The surface covered by the binder comprised an exposed β-strand edge, a largely hydrophobic helical face beside it, and a long loop bearing prolines and aromatic residues. It belonged to an SDR family NAD(P)-dependent oxidoreductase from Nonomuraea, and the binder was a 63-residue miniprotein built from β-strands. All structures and outcomes described here came from computed predictions of the interface, and no affinity was measured.

Target sequence: MNTDLNGRVVLVTGASTGIGAAIARAYGREGARVAITCRNNPDSAGKVAADAEASGGQAYVVRLDLEDLPTIDRAVAAVAERWGGIDVLVANAVRWGGDGPPDPGIRFEDVPLREWEAMINANLVGTAASVRAVARTAPAVLVDD

Starting binder sequence: SRRRFPFRVIVASLDPDGEYGLTLYVEGNKAIFDVFFRGYTFRFELDLDTLKIVRAELIRREN

Modelled complex:
């Protein structure tokens, strides 16, 4: 049990279902203030939020779409405004382009370029944008080489 | 210069026992991802100011 998280602000992306929801609920049990993001599942995210609050935490549901960079910036800004900052980013959100991950058994070189592009734009660029957005809400800290 | 964040970043694996995975760490002004895909490991380096890939590399093929 990590008591360091009581009162801390934790942003969990992709937290309306699955592993993300479990992580959000666990932080709620630790007394954290948990921002729960979803892309298109606000009812599910609301249920996770209710569970986190019933456990003694605080919760806030916000939309974040890894494929829509403005939603990332807006979500992070809203959380930081609500609770004064973000102490932990749990980068859990994931998006597969089209109908999900490539078929089982397909070789890397046979995955269509469009599917790689969709994966990169959502999972790599979107996650990096999430990190950057949170970093921008913090005081500037520079460390010498 | 090395940039330090006053917040922690945790990346949850997509499927630790499955076909796909993603890890992330930040070094300086770059987000460094290792993408695990069906026995392949690829490393991508993204610049955090531009959000563009500045390096992509096949690290491992286990087949």
């Amino acid at each position: 049990m990590n008591t360091d998280l009581n009162g801390r602000v934790v942003l969990v992306t992709g937290a309306s279902t699955g592993i993300g929801a479990a992580i959000a609920r666990a932080y709620g049990r630790e007394g954290a203030r948990v921002a729960i993001t979803c892309r298109n599942n606000p009812d599910s995210a609301g249920k996770v939020a209710a569970d986190a609050e019933a456990s003694g935490g605080q919760a806030y549901v916000v939309r974040l779409d890894l494929e829509d960079l403005p939603t990332i910036d807006r979500a992070v800004a809203a959380v930081a405004e609500r609770w004064g900052g973000i102490d932990v980013l749990v980068a859990n959100a994931v998006r597969w382009g089209g109908d999900g991950p490539p078929d089982p058994g397909i070789r890397f070189e046979d995955v269509p370029l469009r599917e790689w592009e969709a994966m990169i734009n959502a999972n790599l660029v979107g996650t990096a944008a999430s990190v950057r957005a949170v970093a921008r809400t913090a005081p500037a800290v520079l460390v010498d080489d | 210069s090395r940039r330090r964040f006053p917040f922690r970043v945790i990346v949850a694996s997509l499927d630790p026992d499955g076909e796909y995975g993603l890890t992330l760490y930040v070094e300086g002004n770059k987000a460094i991802f290792d993408v695990f895909f069906r026995g392949y490991t690829f490393r991508f380096e993204l610049d955090l100011d531009t959000l563009k890939i500045v390096r992509a590399e096949l690290i491992r093929r286990e087949n």

In the starting model, binder residues 8 to 12 paired with the target backbone between Asp87 and Ala91, while phenylalanines and leucines further along the binder lay against the helical face. Each variant was made from, and compared with, the parent sequence, meaning the best design up to that point.

Changing arginine 38 to tyrosine and leucine 46 to isoleucine produced a large predicted gain. Arg38 had touched target Pro104 and hydrogen-bonded to the backbone of Asp103, whereas Tyr38 lay among target Pro102, Ile106, Phe108 and Val111, a nonpolar patch that plausibly suited a ring better than a charge. Ile46 retained target Leu124 and Val125 and added Ala128. Their contributions could not be separated, and both substitutions were carried forward.

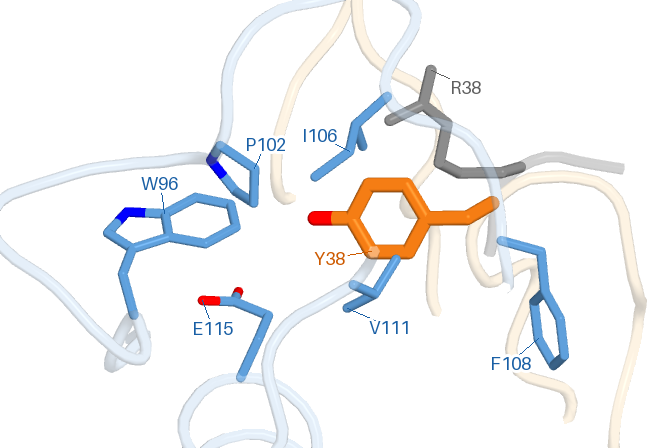
Arginine 38 (gray, old) to tyrosine (orange, new) beside target Pro102, Ile106, Phe108 and Val111 (blue), with the old binder superimposed on the new pose. Dashes in these pictures mark polar contacts in a single prediction; the text follows the consensus of the predictions, so the two can differ.

With alanine 12 to glycine and phenylalanine 37 to tyrosine, the modelled interface deteriorated. Gly12 kept the backbone hydrogen bond to target Ala91 but lost contact with Asn92, and Tyr37 exchanged target Val111 and Glu115 for Trp96. Glycine may have loosened the end of the paired strand, although the shifted ring could also have contributed. Neither was retained.

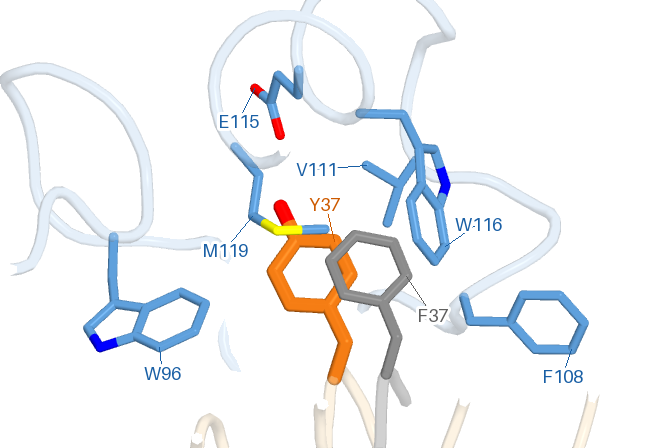
Phenylalanine 37 to tyrosine, with target Trp96, Val111, Glu115, Trp116 and Met119.

A variant combining arginine 2 to tyrosine, tyrosine 38 to leucine and phenylalanine 42 to tyrosine gave a large predicted loss and was discarded. Leu38 reached only target Ile106, giving up Pro102, Phe108 and Val111, and Tyr2 could not reproduce the salt bridge to target Asp145. Tyr42 kept the same partners as before, so the other two substitutions were the likelier causes.

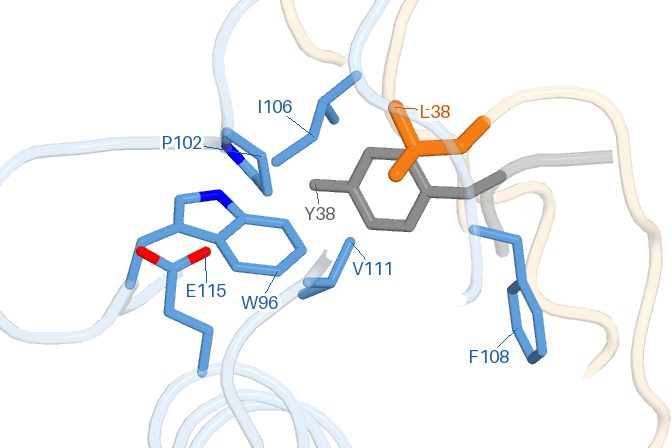
Tyrosine 38 to leucine, with target Pro102, Ile106, Phe108 and Val111.

Phenylalanine 37 to isoleucine, leucine 48 to aspartate and leucine 51 to tryptophan were together predicted to be very harmful, and the parent sequence stood. The binder could no longer be placed reliably, leaving the new contacts unknown. Previously, Phe37 had rested on target Val111, Glu115, Trp116 and Met119, and both leucines on target Ala128. A charge and a bulky indole may have fitted poorly against that helix.

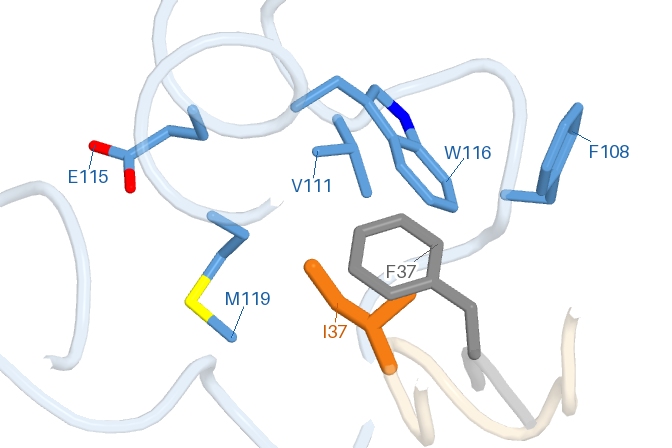
Phenylalanine 37 to isoleucine, with target Val111, Glu115, Trp116 and Met119.

After isoleucine 10 to leucine, isoleucine 46 to arginine and leucine 48 to asparagine, predicted affinity decreased sharply. This variant also lacked a dependable binding geometry and was dropped. Ile10 had covered target Val88 and Val90, and Ile46 and Leu48 had met the target helix around Ala128, where burying polar groups would presumably have been costly.

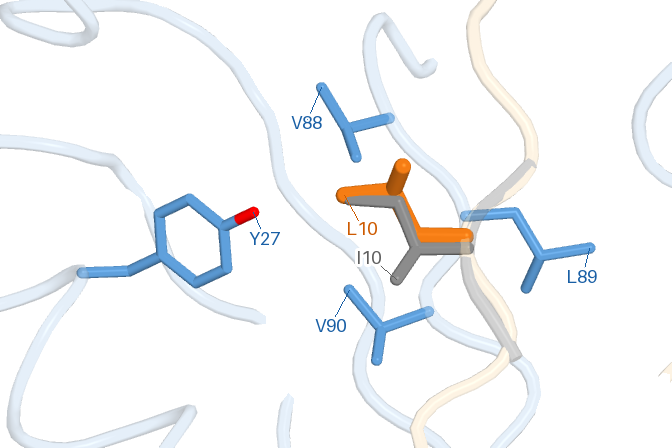
Isoleucine 10 to leucine, with target Tyr27, Val88, Leu89 and Val90.

Leucine 22 to methionine with tyrosine 40 to lysine was predicted to be harmless, but offered no advantage and was not adopted. Met22 still touched target Asn123, and Lys40 still touched target Phe108, perhaps because its methylene chain could stand in for the ring.

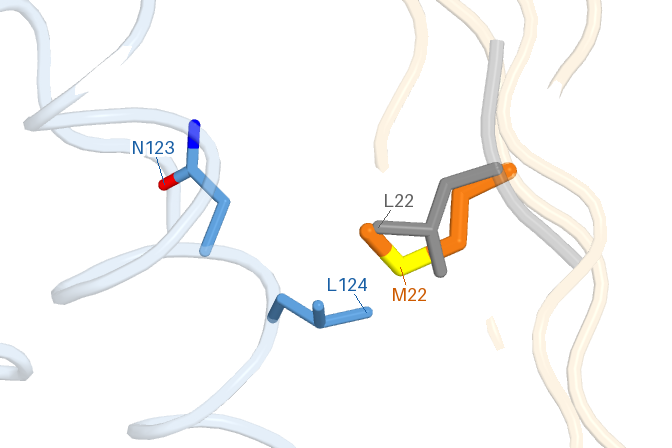
Leucine 22 to methionine, with target Asn123 and Leu124.

Arginine 4 to glutamine and leucine 24 to valine left predicted affinity about the same, and the parent sequence remained. Gln4 preserved the contact with target Val143 and the hydrogen bond to Val141, which ran between backbones and so needed no particular side chain. Residue 24 only grazed the target in either form.

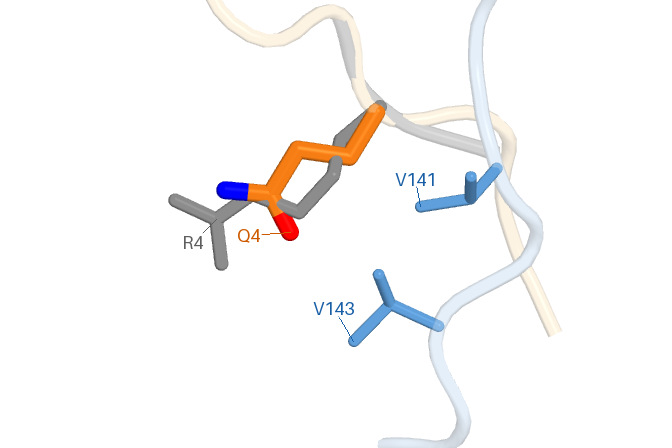
Arginine 4 to glutamine, with target Val141 and Val143.

When aspartate 15 to tyrosine was paired with alanine 31 to leucine, the modelled interface deteriorated markedly, and neither was kept. Both positions had been peripheral, and both gained contacts, Tyr15 with target Trp96 and Leu31 with target Ala128 and Val131. However, binder Tyr20 lost its interactions with target Met119 and Asn123, and binder Phe5 left target Ala140. The added bulk may have disturbed the fit elsewhere.

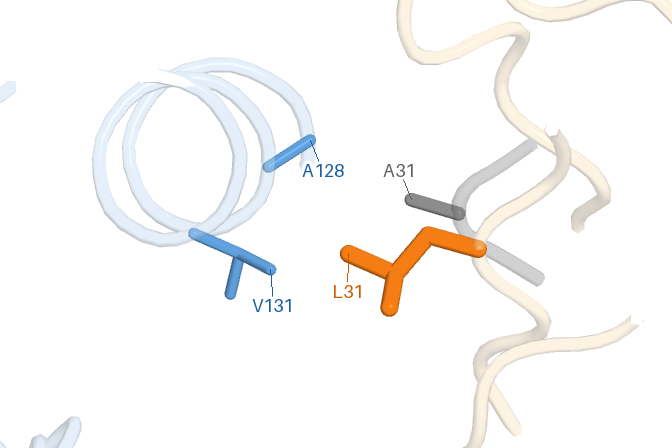
Alanine 31 to leucine, with target Ala128 and Val131.

Arginine 8 to aspartate, aspartate 17 to asparagine and valine 26 to leucine increased predicted affinity. Binder Asp8 maintained the strand pairing and formed a salt bridge with the target's own Arg8, replacing a like charge with an opposite one. Asn17, at a position previously without stable contact, hydrogen-bonded to the backbone of target Pro102 and touched Pro104. Leu26 settled against target Val131, which the shorter valine had scarcely reached. Any of these could have helped, and all three entered the parent sequence.

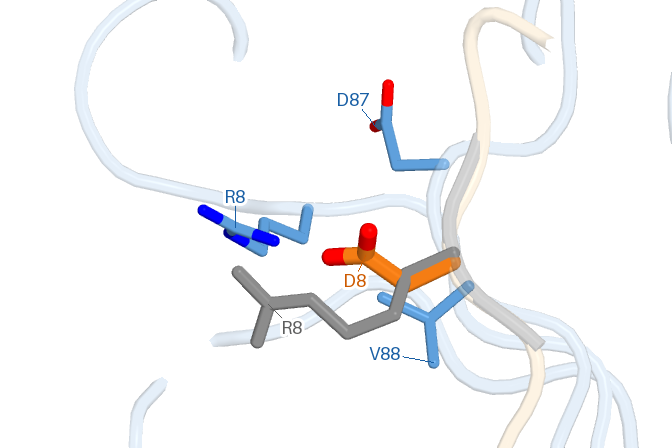
Binder arginine 8 to aspartate, with target Arg8, Asp87 and Val88.

For arginine 3 to glutamate, phenylalanine 5 to valine and phenylalanine 7 to glutamine, the result was a large predicted loss. Between them, the two rings had covered target Val131, Val134, Ala135 and Ala140, and their replacements held none of these. Binder Arg2 and Arg4 also lost their backbone hydrogen bonds to target Val143 and Val141, suggesting that the rings had helped to anchor the N-terminal strand. The variant was set aside.

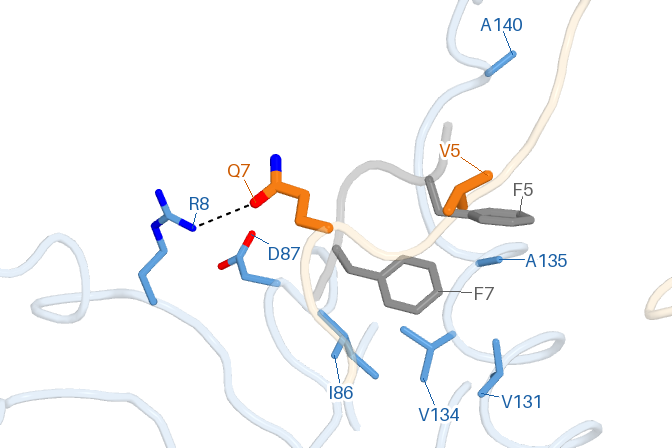
Phenylalanine 7 to glutamine and phenylalanine 5 to valine, with target Asp87, Val131, Val134, Ala135 and Ala140.

Glutamate 19 to glutamine, tyrosine 38 to phenylalanine and isoleucine 46 to threonine were jointly predicted to be harmful and went no further. Phe38 kept the tyrosine's packing partners, while Gln19 traded contacts with target Pro102 and Pro104 for a hydrogen bond to the backbone of Asp103. The smaller, polar Thr46 lost target Leu124 and Val125, a plausible source of the decline.

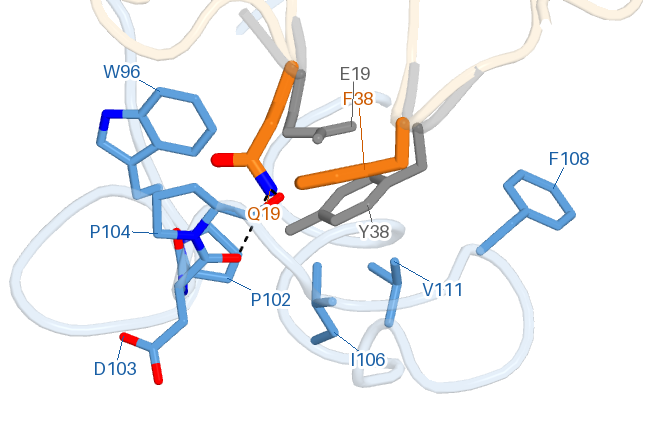
Tyrosine 38 to phenylalanine and glutamate 19 to glutamine, with target Pro102, Asp103, Pro104 and Phe108.

With aspartate 8 to glutamate and leucine 48 to phenylalanine, predicted affinity was essentially unchanged, and the parent sequence was kept. Glu8 maintained the strand pairing without the salt bridge to target Arg8, while Phe48 added target Arg132 to Ala128 and Val131. Either these effects offset each other or neither mattered much.

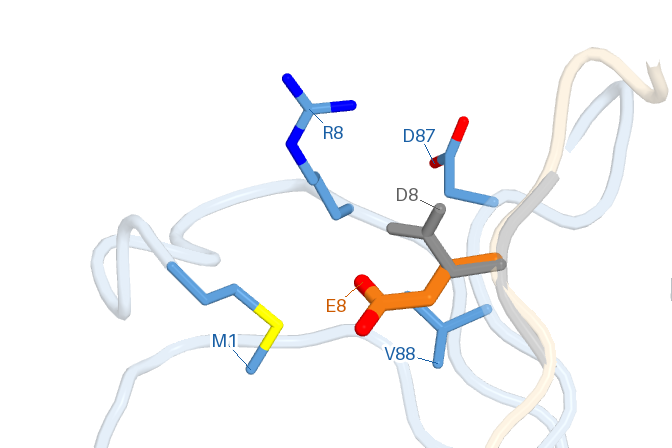
Binder aspartate 8 to glutamate, with target Arg8, Asp87 and Val88.

On changing phenylalanine 5 to tyrosine and serine 13 to glutamine, the modelled interface improved. Tyr5 occupied the same site on target Ala135 and Ala140. Ser13 had only brushed the surface, but the longer Gln13 lay against target Asn92 and Val94 and hydrogen-bonded to Thr127 and the backbone of Ala93. This pointed to the glutamine, although it was not tested alone. Both substitutions were carried forward.

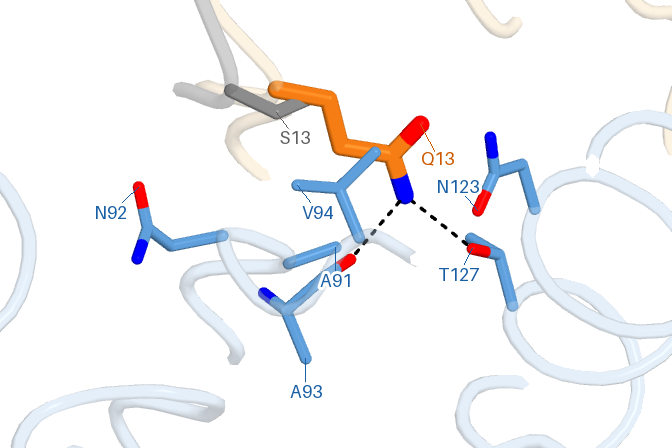
Serine 13 to glutamine, with target Asn92, Ala93, Val94 and Thr127.

Proline 16 to alanine, leucine 26 to tyrosine and valine 35 to phenylalanine greatly decreased predicted affinity and were rejected. Ala16 lost target Pro101, Tyr26 stayed on target Val131, and Phe35 kept target Leu124 while exchanging Met119 for Trp116 and Ile120. Binder Phe7, Gln13 and Leu14 also shed contacts, as might be expected if the new rings had crowded the helical face.

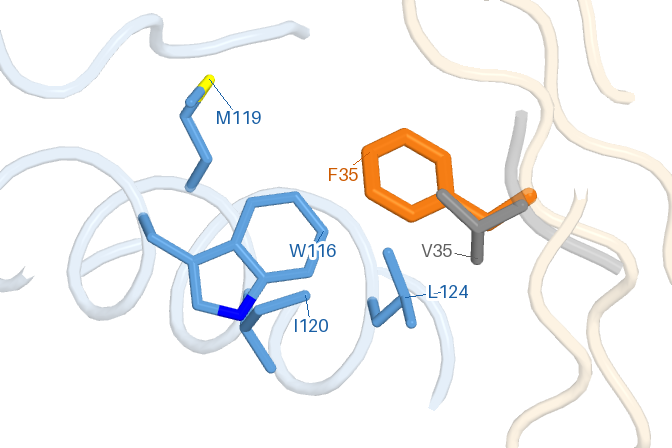
Valine 35 to phenylalanine, with target Trp116, Met119, Ile120 and Leu124.

Aspartate 15 to valine with phenylalanine 33 to leucine brought a predicted loss, so the parent sequence stood. Phe33 had spanned target Leu124, Thr127 and Ala128, of which the smaller leucine held only Leu124. Residue 15 moved from target Pro102 to Trp96 and Pro101, and binder Pro16 and Glu19 lost contacts with that loop. Either the reduced coverage of the helix or the rearranged loop could have been responsible.

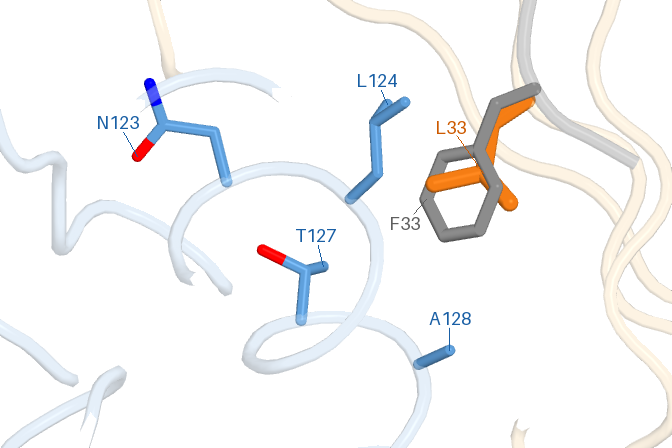
Phenylalanine 33 to leucine, with target Leu124, Thr127 and Ala128.

Leucine 14 to serine and phenylalanine 37 to tyrosine were together predicted to be harmless, though they were not adopted. Ser14 largely withdrew from target Ile19, while Tyr37 retained target Val111, Trp116 and Met119 and hydrogen-bonded to the backbone of Glu115. Tyrosine therefore seemed tolerable here, which cast suspicion on Gly12 in the earlier pairing, although the parent sequences differed.

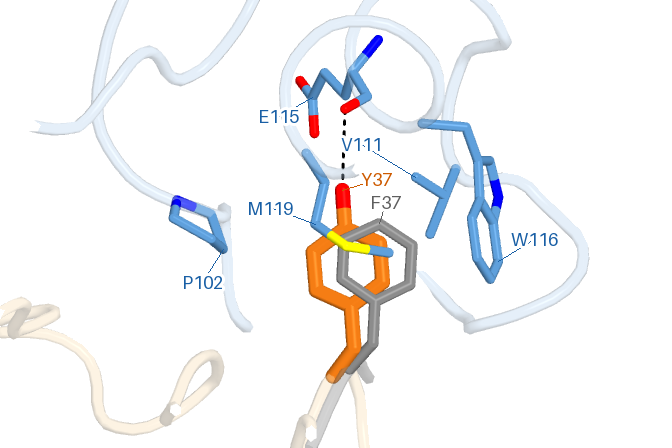
Phenylalanine 37 to tyrosine, with target Val111, Glu115, Trp116 and Met119.

The best design overall carried Tyr5, Asp8, Gln13, Asn17, Leu26, Tyr38 and Ile46. Its interface was modelled with confidence and represented a large predicted gain over the start.

Final binder sequence: SRRRYPFDVIVAQLDPNGEYGLTLYLEGNKAIFDVFFYGYTFRFEIDLDTLKIVRAELIRREN

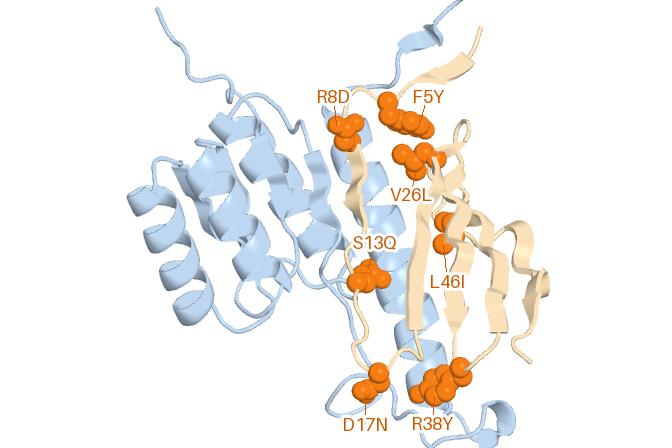
The final complex, with the target in pale blue, the binder in pale orange and the side chains that differ from the start as orange spheres.

Taken together, the predictions favored a binder that paired its backbone with the target's strands through positions 2, 4, 8, 10 and 12, supported by aromatic rings at 5 and 7. On the helical face they favored Phe33, phenylalanine or tyrosine at 37, and hydrophobic side chains at 26, 46, 48 and 51. The target's long loop was best matched by an aromatic residue at binder position 38, and amides at 13 and 17 supplied hydrogen bonds to the target backbone. Binder positions 4, 22, 24 and 40 tolerated the replacements tried.

The predictions disfavored variants with polar residues at binder positions 46 and 48, glycine at 12, hydrophobic residues at 15, added bulk at 31 and 35, or rings removed from 5, 7, 33, 37 and 38. Because substitutions always came in groups, each of these preferences remained an inference. New contacts alone did not ensure a predicted gain, and larger side chains appeared to help only where the existing fit left room for them.